Student: The target is an SgcJ/EcaC family oxidoreductase from an unclassified Mesorhizobium, possibly just one domain of it.

Target sequence: MRLISRPADAGRAFADAWNRHDMDDFGALFSEDANFVNVVGMWWKNRSEIEAAHRATHETMFRDSRLEGVVASIVELSPGVASVHYAWTLTDAAPLISGC

Starting minibinder: SPLRIKARRFRFVFLGGPRSREVFRALSRDPEVQRLARRLAELASRMAVSDDSAPLEREYDRVLRELFAAERRVAARFQ

The two are predicted to dock like this:
């Protein structure tokens, strides 16, 4: 089952789920063994960790945040596999440092 | 007041075909791919807090090209 039909749509799907703060849809964008490094360098090693972390932050510091971005490049690695580089800006987040 | 975070960058690996899980697993285990991806994450974190990120952006772009080349070499093993 495919989560997204085209590599170019991955960034839009990411931003759309973020901006709806729908962390079920957000987590569904990732494979079970996906990795994610956040804005402060925290490393999440699978879908479950990615979803749980964003569920927590979208209830707090990112609750009112908006993400906008563009696909900067797409490199097809093999049939059905692409590396997508996405550039984004986040606004209206609560201060991250005060939350540490 | 709301926090404004400077533009950040991140990379997806899109998995849209039946062989894509094998390729992704190999990418995830390749030491060169892992090292370059970690380097990109470190650069992105520094860019987020830098007043003058242009030198960091140039280094980021160089490392990104190396990462793409490494990813293509790994993926080539699966045709």

Tutor: The structures and binding effects discussed here all come from prediction, not measurement.

Student: What do the binder edits G16W and R72I do?

Tutor: Computed binding stays about level. In the starting binder, loop residue Gly16 makes a backbone hydrogen bond with target Gly80, and Arg72, in the third helix, lies against target Val75. The edited binder cannot be placed reliably, so the fate of those contacts is unclear. The start remains the template, the design that receives the next edits.

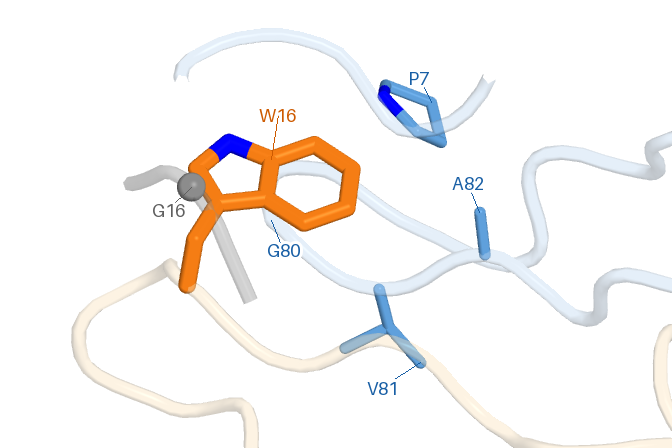
G16W near target Pro7, Gly80, Val81 and Ala82, with the old side chain in gray, the new one in orange and target residues in blue. Each close-up shows one of several predicted models, with close polar atoms joined by dashes; the text follows the consensus of the predictions, so the two can differ.

Student: How about S20A with F68Y?

Tutor: The pair is predicted to be harmless but no help, and is not kept. In the third helix, Tyr68 preserves the phenylalanine's packing on target Val75 and Ser83, and its hydroxyl adds a hydrogen bond to target Ser73. Binder Arg72 loses touch with Val75, which may offset that. Position 20 only grazes the target either way.

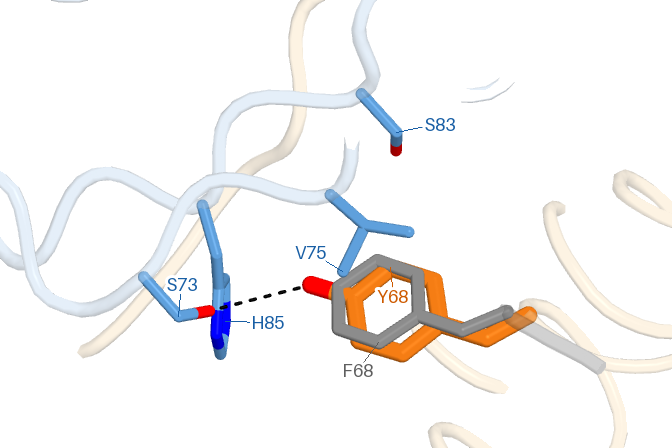
F68Y beside target Ser73, Val75, Ser83 and His85.

Student: And F14W with S45A?

Tutor: Computed binding goes up, and this becomes the template. Position 14 sits on the binder's strand, where phenylalanine packs against target Ile4, Arg6, Pro7 and Ala82. Tryptophan keeps all that, spreads to target Gly80 and Val81, and hydrogen bonds to the Ile4 backbone. Its larger ring and NH donor plausibly explain the gain, since Ala45 only brushes target Val39 and Val40, but the edits are not tested separately.

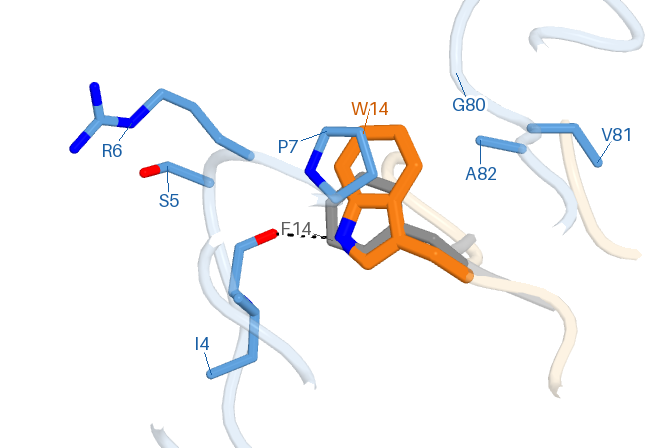
F14W among target Ile4, Arg6, Pro7, Gly80, Val81 and Ala82.

Student: What happens with A7K and R21E?

Tutor: Predicted binding hardly moves, so the template stands. Binder position 7 just skims target Trp88 and Thr89 before and after. In the first helix, Glu21 replaces arginine's salt bridge to target Asp33 with two neighboring negative charges. That sounds costly, so the result suggests this bridge contributes little.

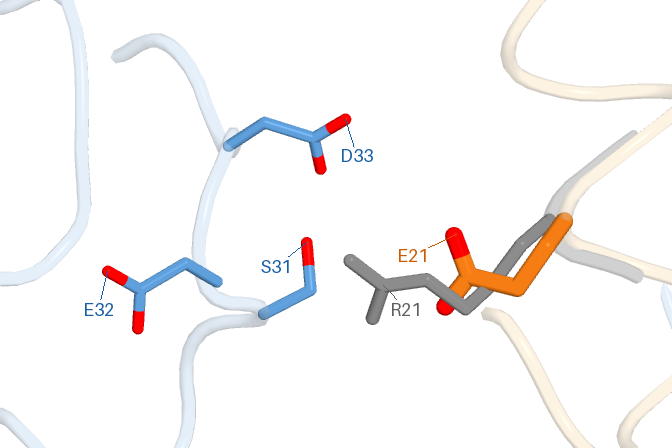
R21E near target Ser31, Glu32 and Asp33.

Student: What about F24A and E71N?

Tutor: They are predicted to impair binding and are dropped. Binder Phe24, in the first helix, rests on target Asp33 and Ala34, while Glu71, in the third, packs on target Leu77 and hydrogen bonds to Ser83. Both replacements are shorter and may fall short of those partners, though there is no dependable model of the new complex to check.

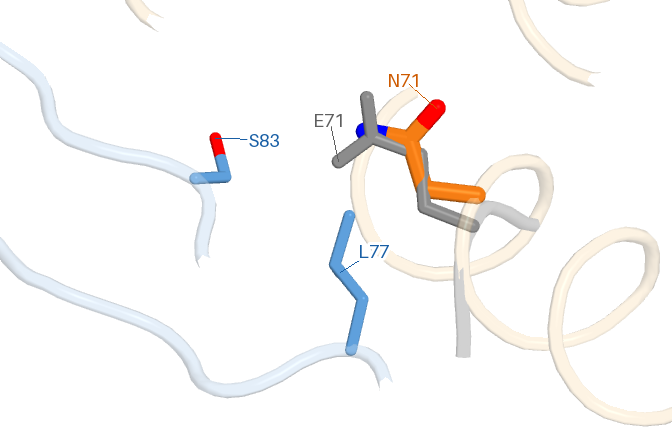
E71N with target Leu77 and Ser83.

Student: Suppose we take R8A with F24L?

Tutor: That design underperforms in silico, and the template stays. Arg8, on the binder's strand, pairs with the backbone of target Trp88 and packs against that residue. Alanine could keep the backbone bond but offers little packing, and Leu24 lacks the ring that covers target Asp33 and Ala34. Either loss could matter, and the new binding arrangement is uncertain.

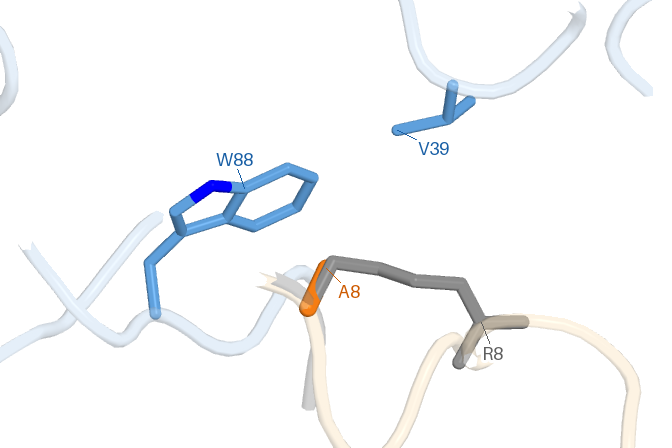
R8A next to target Val39 and Trp88.

Student: How do K6I, F10M and W14M fare together?

Tutor: Computed binding goes down, so none is kept. Binder Lys6 has little contact to lose, but Phe10 packs among target Phe14, Tyr86 and Trp88, and binder Trp14 covers a broad patch. Methionine can reproduce neither tryptophan's flat surface nor its hydrogen bond to target Ile4. That is a plausible cause, but with three edits and no trustworthy placement it remains an inference.

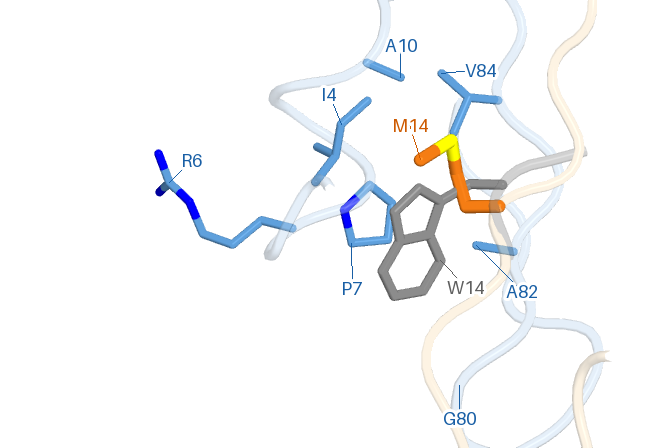
W14M among target Ile4, Arg6, Pro7, Gly80 and Ala82.

Student: And K6M with F10I?

Tutor: These are predicted to be harmless, with no gain to carry forward. Ile10 keeps the phenylalanine's aromatic neighbors and its backbone bond to target Tyr86, and adds target Phe36, so a ring seems dispensable here. Met6 gains packing on target Leu90 and Leu96 and a backbone bond to Leu90. However, binder Ile5 loses its own bond to Leu90, and contacts with target Asp92 disappear, so the loop seems to trade one grip for another.

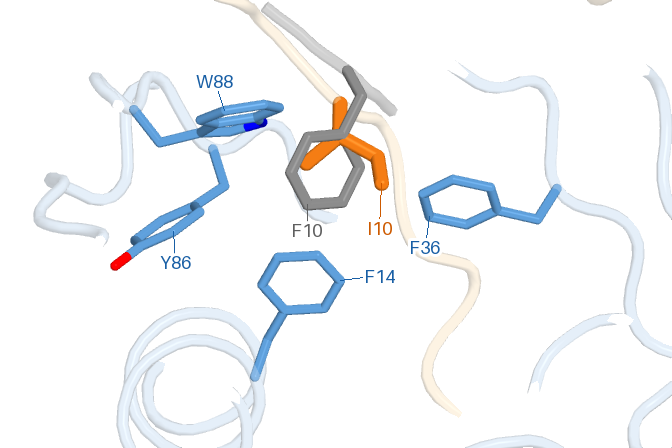
F10I amid target Phe14, Phe36, Tyr86 and Trp88.

Student: What comes of R8H and F10Q?

Tutor: The combination outperforms the template in silico and replaces it. His8 retains arginine's packing and backbone bond with target Trp88 and also lies against target Val39. Gln10 keeps the backbone pairing with target Tyr86, but packs on Phe36 instead of the three aromatics that phenylalanine touches. Binder Phe12 now meets two of those, target Phe14 and Tyr86, perhaps compensating. Other contacts come and go, and they do not clearly explain the gain.

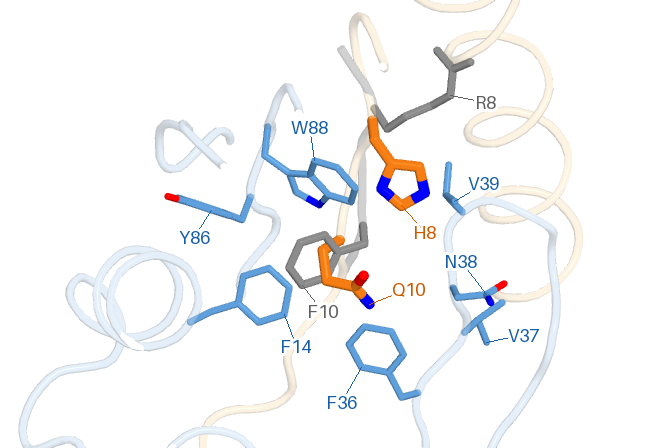
F10Q and R8H near target Phe14, Phe36, Val39, Tyr86 and Trp88.

Student: What is the effect of S20T and F68D?

Tutor: They are predicted to be harmful and are set aside. Thr20 rests more fully on target Gly80 and Val81 than serine does, but Asp68 keeps only target Val75, losing the ring's contact with His85. A short, charged side chain probably suits this partly nonpolar strand surface poorly. Binder Trp14 also loses packing on target Ser5 and Ala82.

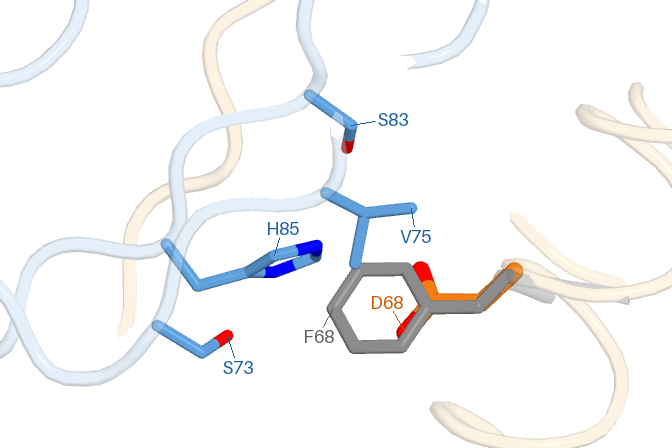
F68D facing target Ser73, Val75, Ser83 and His85.

Student: How about R38W, E71I and A75I?

Tutor: Computed binding falls sharply, and the template is unchanged. Binder Arg38, in the second helix, lies against target Trp43, while Glu71 and Ala75 both touch target Leu77. Ile71 cannot make the side-chain hydrogen bond to target Ser83, and the bulkier Trp38 and Ile75 may crowd their partners. No convincing complex emerges, so the blame cannot be divided.

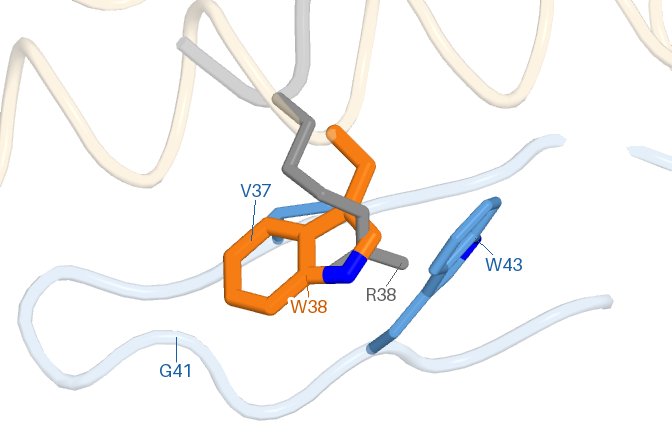
R38W near target Val37, Gly41 and Trp43.

Student: And L3I with Q34M?

Tutor: Binding is predicted to be much the same, so neither is adopted. In the binder's opening loop, Ile3 keeps leucine's contacts with target Ala93 and adds a backbone bond to Asp92. Met34, in the second helix, settles against target Trp43, which glutamine only brushes. These extra contacts apparently count for little.

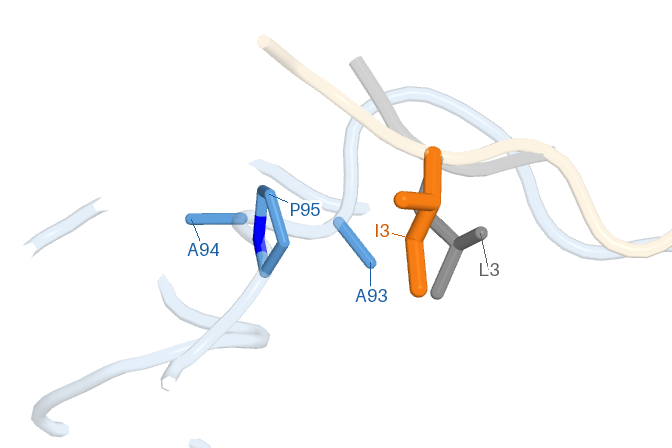
L3I alongside target Ala93, Ala94 and Pro95.

Student: What do W14V and L15W give?

Tutor: They are predicted to impair binding severely and are discarded. Valine is much too small to span the binder tryptophan's patch, formed by target Ile4 through Pro7 and Gly80 through Ala82. Leu15 has only glancing contacts, and adjacent strand side chains point opposite ways, so Trp15 is unlikely to fill the gap. That is chemical reasoning, as the binder's position is unresolved.

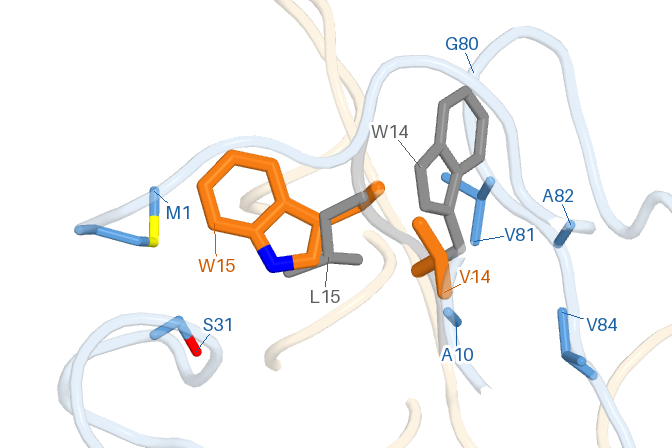
W14V and L15W near target Met1, Ser31, Gly80, Val81 and Ala82.

Student: What about G16R, F24Y and F68Y?

Tutor: The trio is predicted to be helpful and forms the new template. Arg16 keeps glycine's backbone bond to target Gly80, packs on target Ser5 and hydrogen bonds to its backbone. Tyr24 still covers target Asp33 and Ala34 and adds a bond to the Asn35 backbone. Tyr68 bonds to target Ser73 and His85 while staying on Val75. Binder Gln10 also gains a bond to the target Val37 backbone.

Each edit adds polar contacts without sacrificing packing, which may explain the result. F68Y brings no predicted gain when paired with S20A, so it cannot simply take the credit.

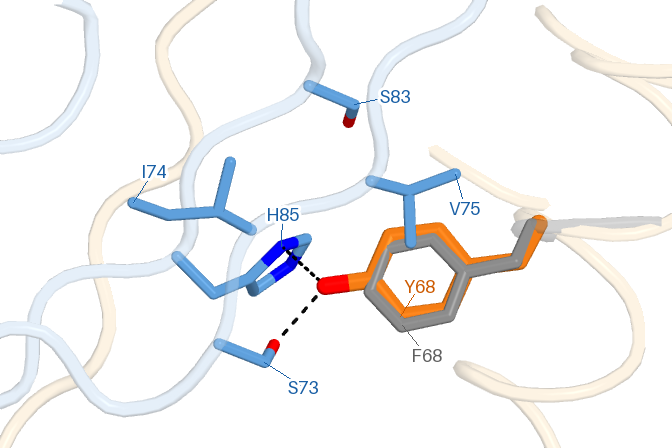
F68Y with target Ser73, Val75, Ser83 and His85.

Student: How do R21L and S28L turn out?

Tutor: They are predicted to improve binding, and both join the template. By now binder Arg21 only skims target Ser31 and Asp33, as does its replacement. Further along the first helix, Leu28 packs on target Asn35, which serine hardly reaches. Binder Arg25 also forms a salt bridge with Asp33, although Leu27 loses target Leu77. The new packing and the bridge may both contribute.

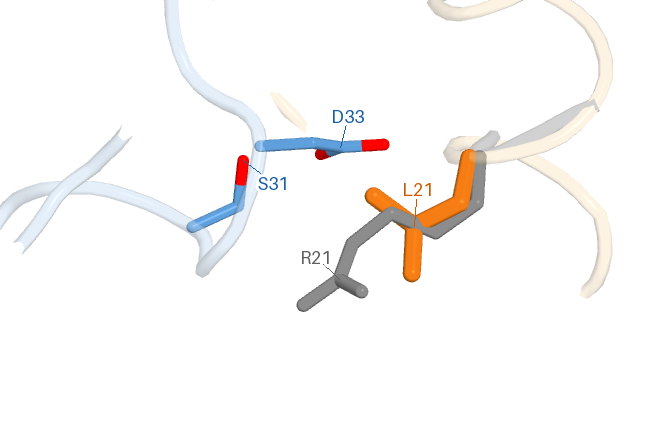
R21L near target Ser31 and Asp33.

Student: And K6N with R16Y?

Tutor: Computed binding drops steeply, so the template stays. Binder position 6 remains marginal. Tyr16 keeps the backbone bond to target Gly80 and packs on Pro7, Gly80 and Val81, but gives up arginine's hold on Ser5. Binder Trp14 also loses its packing on Ser5 and its hydrogen bond to target Ile4. The tyrosine may be disturbing the tryptophan's fit, though K6N cannot be excluded.

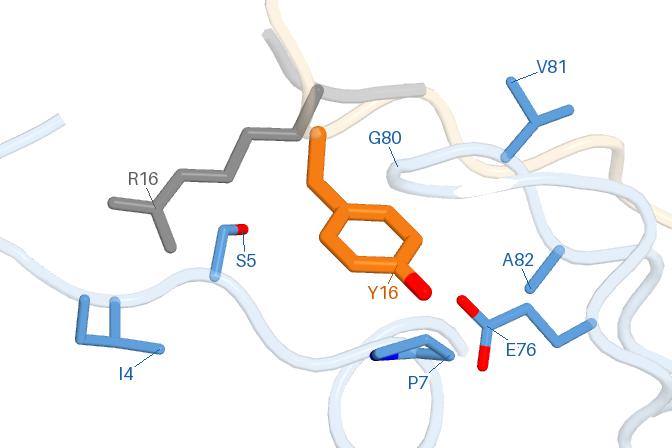
R16Y among target Ile4, Ser5, Pro7, Gly80 and Val81.

Student: Which design is best overall?

Tutor: The one carrying R8H, F10Q, F14W, G16R, R21L, F24Y, S28L, S45A and F68Y. It far outperforms the start in silico, and its interface is modelled with confidence.

Final sequence: SPLRIKAHRQRFVWLRGPRSLEVYRALLRDPEVQRLARRLAELAARMAVSDDSAPLEREYDRVLRELYAAERRVAARFQ

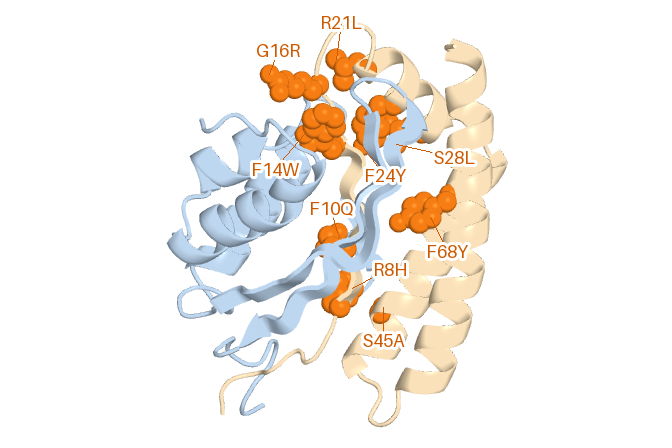
The whole final complex, with the target in pale blue, the binder in pale orange and side chains that differ from the start as orange spheres.

Student: So what does this target want from a binder?

Tutor: The predictions favor a strand whose residues 8, 10, 12 and 14 pair with the backbone of target Trp88, Tyr86, Val84 and Ala82. They favor a large hydrogen-bonding ring at binder position 14, with Arg16 reaching target Ser5 beside it. His8 and Phe12 supply packing, while position 10 accepts a nonpolar side chain or glutamine, which finally bonds to target Val37 and Trp88.

On the binder's helices, the favored arrangement has tyrosines at 24 and 68 to combine packing with hydrogen bonds, leucine at 28 against target Asn35, and Glu71 and small Ala75 against target Leu77. Position 21 needs no positive charge.

Since the edits come in groups, the warnings apply to whole designs. The predictions disfavor those that shrink Trp14, strip the ring from 24 or 68, replace Glu71, or exchange Arg16 for tyrosine.